User: My target is a phosphatidylglycerol/phosphatidylinositol transfer protein from Rhizophagus, possibly a single domain of it: MKALASQHPTNFLYNHQSIDKLSGFRNCTDYDYPIKLNEFGFIPYPIVVGKWFFTKFTGVNEVAIQQGATITLSFSLGGKTSIKHLDFCSIIGCPFMAGNFNESVLNFLPSEANDPVNTNIIFDTKFEVIGPDQKYLMCIEGPLAIKF

The starting design is a 68-residue minibinder: RRINAKKFQLVFFLLLAAFFLGDDDPDVESFASAIDNDDDEIDDDEFERLVRRAERLLRRARRRYASR

How does it sit?

Expert: Binder helix 1 lays F8, V11, F12, L15, L16 and F19 against a largely hydrophobic surface of target strands, including F57, L73, F75 and F123. Helix 2 meets target L86 and D87, while helix 3 lies along the target loop from P110 to D115. Every structure here, and every gain, loss or tie, is computed rather than measured. Each trial edits the parent, meaning the best design so far.

User: If the binder carried Y65I, would its binding get stronger?

Expert: No, predicted binding stays about the same, so the parent stands. In helix 3, Y65 rests on target I121, whereas isoleucine finds no lasting partner. Binder F12 also leaves target F53. Neither contact seems decisive.

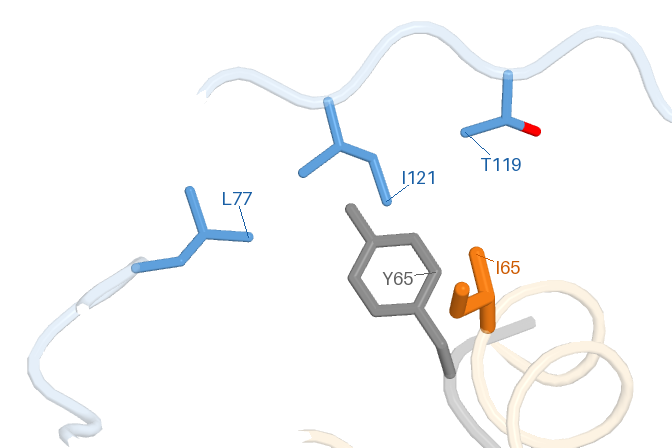
Y65I near target L77, T119 and I121, with the old side chain gray, the new one orange and target residues blue. Each close-up shows one of several predicted models, with close polar atoms joined by dashes; a bond that most other predictions lack is treated as absent in the text.

User: How would you characterise the impact of R62K on the bound state?

Expert: It is predicted to be stabilised, and this becomes the parent. Lysine keeps the helix 3 salt bridge to target D115 but gives up arginine's contacts with P110 and F148. Binder F20 now reaches target F148, and binder R1 pairs with target E103. The slimmer side chain may let its neighbours settle better.

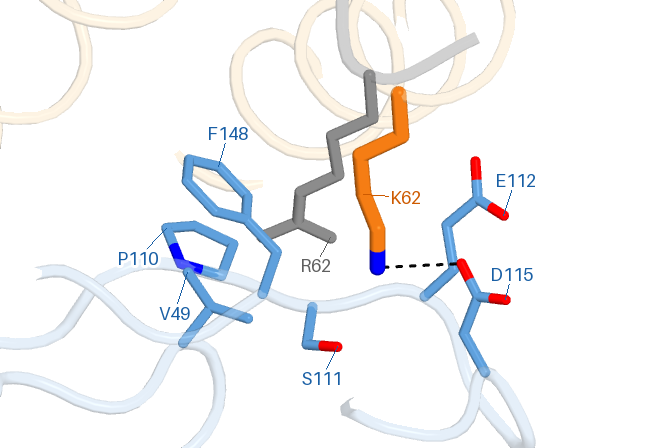
R62K with target P110, D115 and F148.

User: Is binding better after E55W, or not?

Expert: Not better; the prediction is essentially unchanged, and the edit is dropped. Glutamate and tryptophan both lean on target P110 from helix 3, so the large ring finds no new partner.

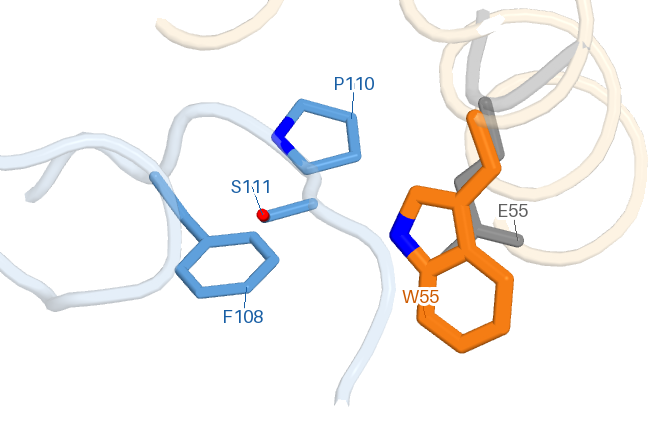
E55W with target F108, P110 and S111.

User: Would F8Y, L16Q and R60T together strengthen binding?

Expert: No, predicted binding weakens sharply, with no reliable pose, and the parent stays. Binder F8 sits among target F57, I91, I92 and V105, and binder L16 against target F75, F123 and F148. A hydroxyl or amide is probably costly to bury in such oily surroundings. Binder R60 has no regular partner, but this trial cannot apportion blame.

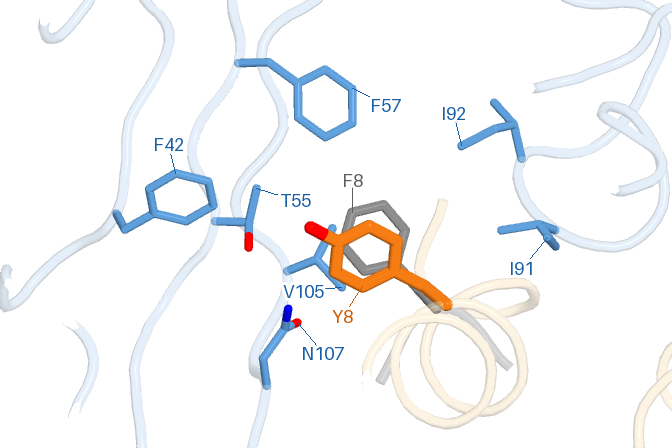
F8Y laid onto the parent's pose, with target F57, I91, I92 and V105.

User: What do F13R, F19V and D23N do to the bound state?

Expert: They destabilise it in the model and are discarded. Valine at binder position 19 still touches target F75 and F123 but loses S76, L77 and K80. Binder R13 trades packing on target P110 for a hydrogen bond to F108's backbone, and binder N23 adds hydrogen bonds to target S82 and I83. The new polar contacts apparently cannot repay the lost aromatic packing.

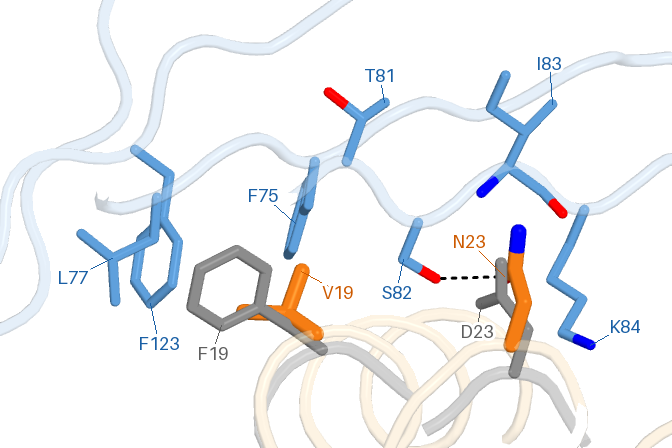
F19V and D23N with target F75, L77, S82 and K84.

User: Is binding better after A32E?

Expert: Better, yes, by prediction, and it becomes the parent. Alanine in helix 2 has no steady partner, while glutamate reaches target K84 and forms a salt bridge. That charge pairing likely explains the gain, even as binder R1 loses its bridge to target E103.

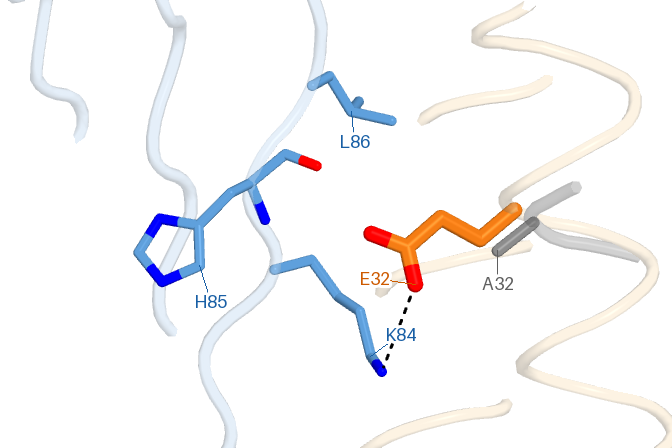
A32E with target K84, H85 and L86.

User: With L14K, L15K and D40E, would the binder hold more tightly?

Expert: No, it is predicted to bind far more weakly, without a dependable pose, so none is kept. Binder L15 lies against target L73 and F75, and binder L14 against target K84 and L86. Lysines would push positive charge into hydrophobic packing and next to K84. They are likelier culprits than the edit at binder D40, a loop residue off the interface.

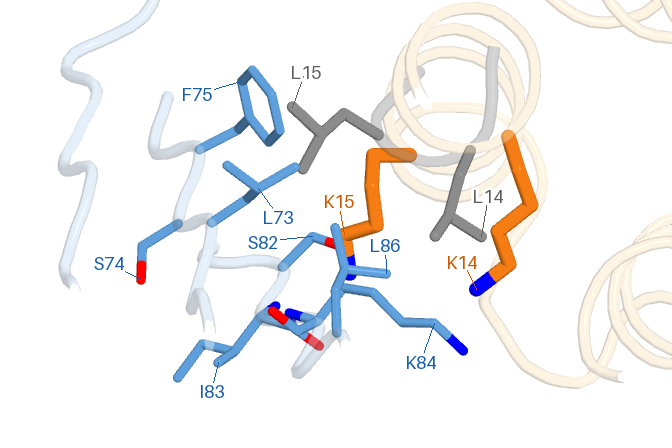
L14K and L15K with target L73, F75, K84 and L86.

User: How do I35V, D36H and E55F affect the bound state?

Expert: The modelled complex is destabilised, and the parent remains. Binder H36 still touches target L86 but loses aspartate's hydrogen bond to the D87 backbone. Binder V35 loses a faint touch on target S90 and I91, while binder F55 simply stays on target P110. A looser helix 2 is a plausible cause.

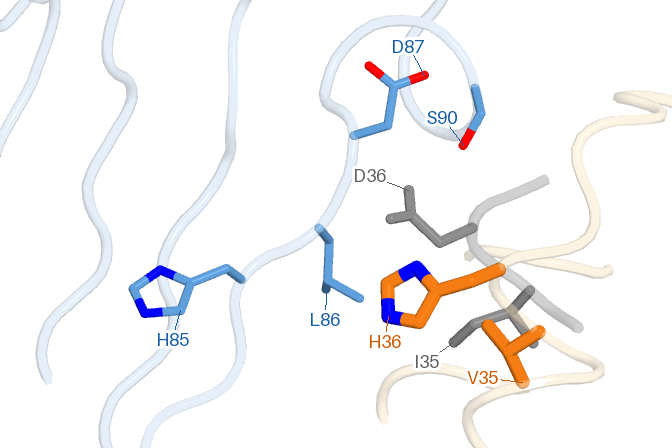
D36H and I35V with target L86, D87 and S90.

User: Is binding better with R2K, F8Y and Q9R, or not?

Expert: Not. It's predicted to be much worse, with no trustworthy pose, and the set is dropped. In the parent, binder R2 only grazes target I92 and G93, and binder Q9 rests on target N107. F8Y has now appeared in both this collapse and an earlier one, suggesting its hydrophobic pocket dislikes a hydroxyl, though the edit is not tested alone.

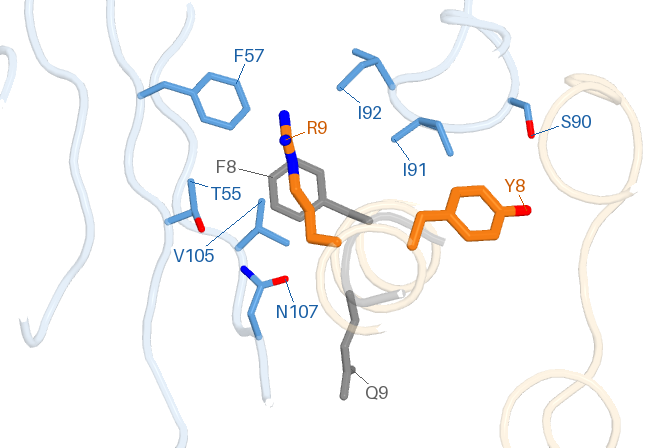
F8Y and Q9R laid onto the parent's pose, with target F57, I91, V105 and N107.

User: If the binder carried L15I, F31L and D36N, would binding get stronger?

Expert: Yes, it is expected to, and all three enter the parent. Binder I15 keeps target L73 and F75 and adds F123 and L144, so its branched shape may fit this hollow better. Binder N36, whose amide can donate as well as accept hydrogen bonds, engages the backbone of target H85 as well as D87. Binder position 31 has no steady contact either way. The credit cannot be divided.

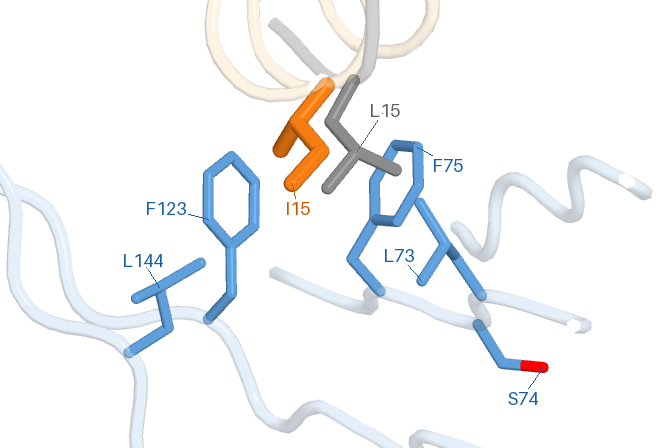
L15I with target L73, F75, F123 and L144.

User: How would you characterise the impact of I15L, E32A and K62A?

Expert: The bound state is predicted to be less stable, so the parent holds. Leucine at binder position 15 lets go of target F123 and L144, and the alanines erase the salt bridges to target K84 and D115. Of these edits, only position 32 has a comparison of its own, which also favors glutamate.

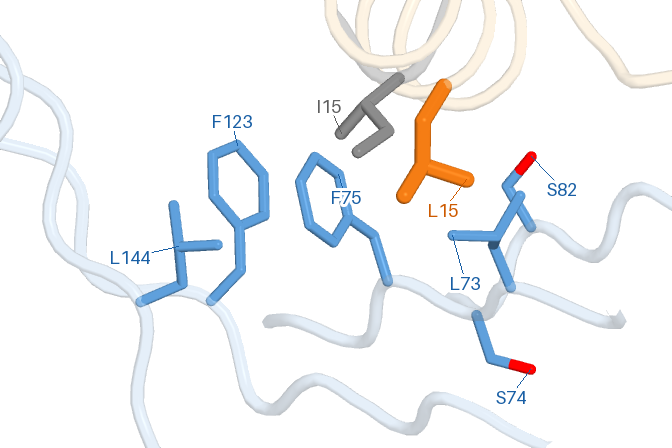
I15L with target L73, F75, F123 and L144.

User: Is binding better after L16M, V51A and R59Y?

Expert: Better, yes, in the model, making this the new parent. Binder Y59 replaces a salt bridge to target E112 with packing on E112 and D115. Binder M16 keeps target F123 but loses I146 and F148, and binder A51 only brushes target P110. Elsewhere, binder D23 gains a salt bridge to target K84. These mixed changes do not clearly explain the gain.

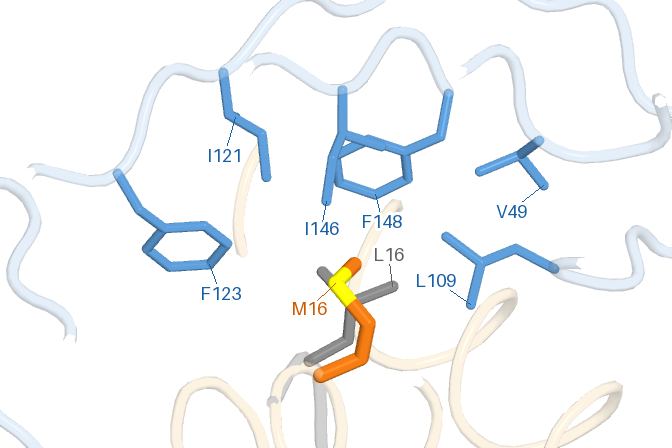
L16M with target F123, I146 and F148.

User: Would F19V, I35Y and N36M tighten binding?

Expert: No, predicted binding falls steeply and no convincing pose emerges, so they are rejected. Valine removes the binder ring that spans target F75, L77, K80 and F123. Methionine's side chain cannot hydrogen-bond to the target's H85 and D87 backbone as N36 can, and tyrosine may crowd target I91, where binder I35 sits. Both sets containing F19V fare poorly, though the different severity suggests its companions matter.

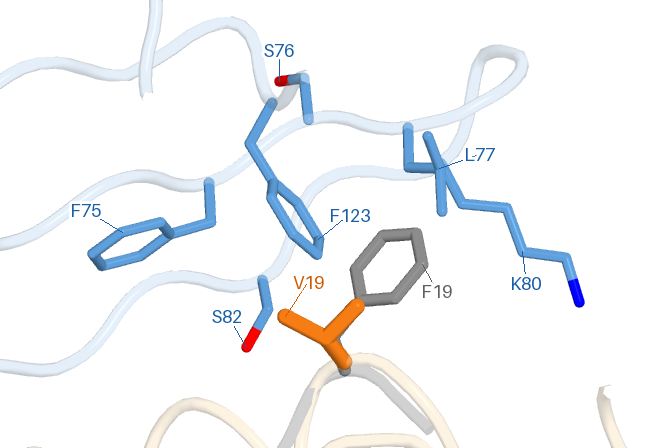
F19V with target F75, L77, K80 and F123.

User: What is the impact of R1N on the bound state?

Expert: It is essentially unaltered in the prediction, and the parent is retained. At the binder's N-terminus, arginine skims target G93, C94 and P95, while asparagine rests on F96. This end seems to contribute little.

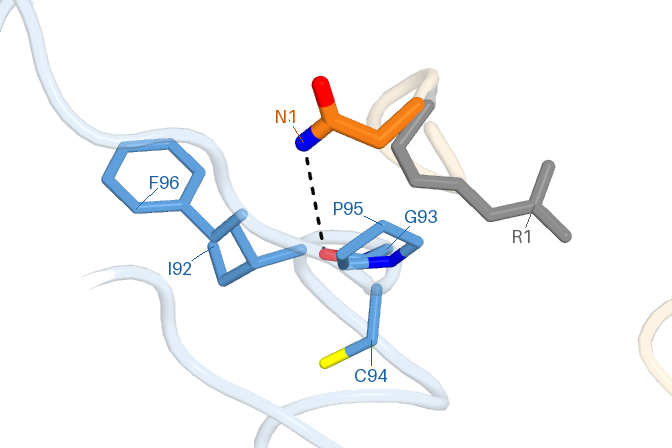
R1N with target G93, P95 and F96.

User: Is binding better after L14F, M16Y and E32R, or not?

Expert: Not. The prediction is far worse, and none is carried forward. Binder R32 loses the salt bridge and brings a like charge toward target K84. Binder Y16 touches target F148 instead of F123, binder F14 keeps leucine's partners, and binder I15 slips off target L144. Charge reversal and bulkier rings may both contribute.

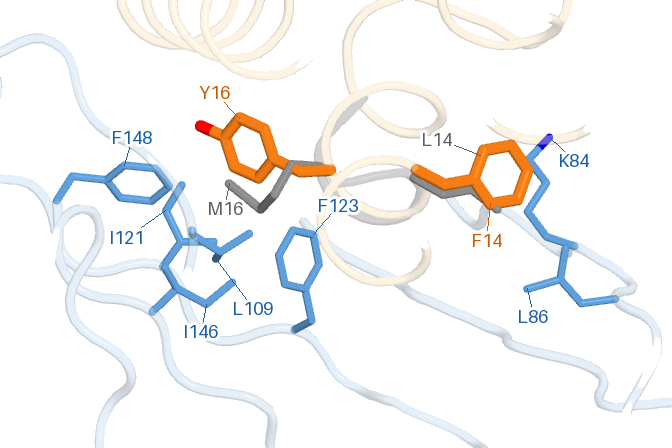
M16Y and L14F with target K84, L86, F123 and F148.

User: If the binder carried R1N, Q9N and D43T, would binding get stronger?

Expert: Yes, the model says so, and this becomes the parent. Binder N9 keeps glutamine's packing on target N107 and its hydrogen bond to the F108 backbone, while binder N1 and T43 have no lasting partners. Elsewhere, binder K7 and I35 gain hydrogen bonds to target S90. Since R1N alone is neutral, the benefit probably involves the other edits, perhaps through a small shift in seating.

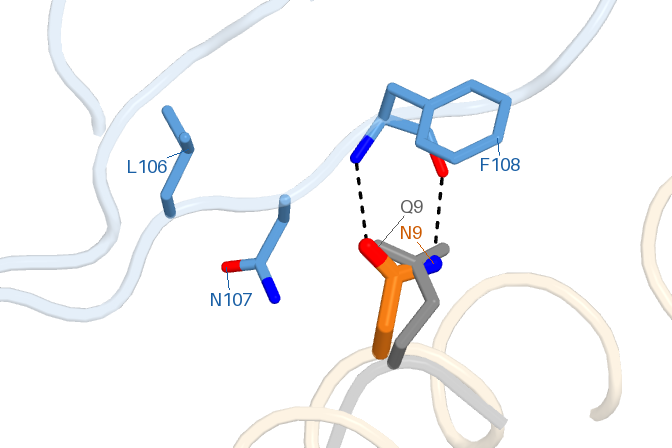
Q9N with target L106, N107 and F108.

User: How do N9I, M16I and L58I affect the bound state?

Expert: They are predicted to destabilise it, so the parent is kept. Binder I9 loses the hydrogen bond to target F108's backbone. Binder M16, which in this parent lies on target I121, F123 and F148, becomes an isoleucine that makes only glancing contact. Binder I58 preserves packing on target L109 and P110, making the other edits the likelier causes.

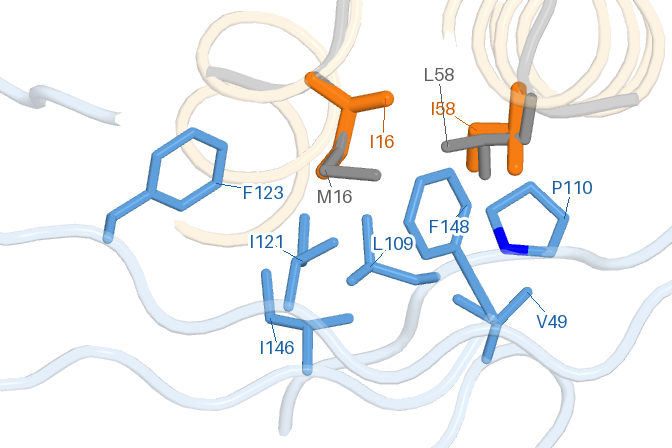
M16I and L58I with target L109, P110, F123 and F148.

User: Which design is best overall, and what does this target want?

Expert: The current parent, which has a confidently modelled interface and is predicted to bind far better than the start. It carries R1N, Q9N, L15I, L16M, F31L, A32E, D36N, D43T, V51A, R59Y and R62K: NRINAKKFNLVFFLIMAAFFLGDDDPDVESLESAINNDDDEITDDEFERLARRAERLLYRAKRRYASR

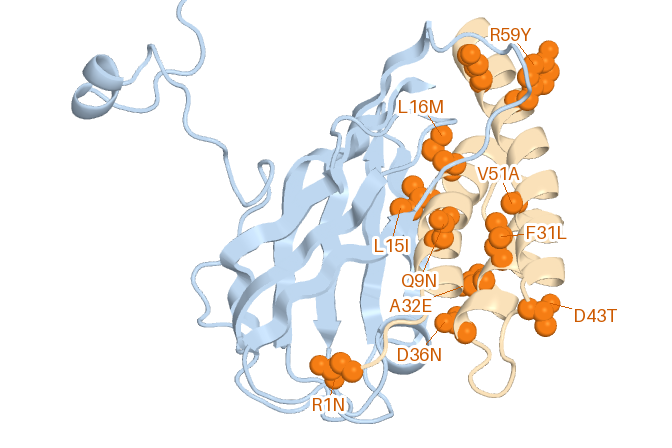
The whole final complex, with the target pale blue, the binder pale orange and side chains that differ from the start as orange spheres.

The predictions favor a hydrophobic face on binder helix 1: phenylalanines at 8, 12 and 19, leucine at 14, isoleucine at 15 and flexible methionine at 16, covering the target's strands. Around it they favor matched polar partners: binder E32 for target K84, binder K62 for target D115, and small amides at binder positions 9 and 36 for the target backbone at F108 and D87. Binder positions 1, 55 and 65 tolerate the single edits tried.

Much of the evidence comes from grouped edits, but the predictions argue against putting hydroxyls, amides or charges into the hydrophobic core, shrinking binder F19, removing those backbone hydrogen bonds, or facing target K84 with a positive charge.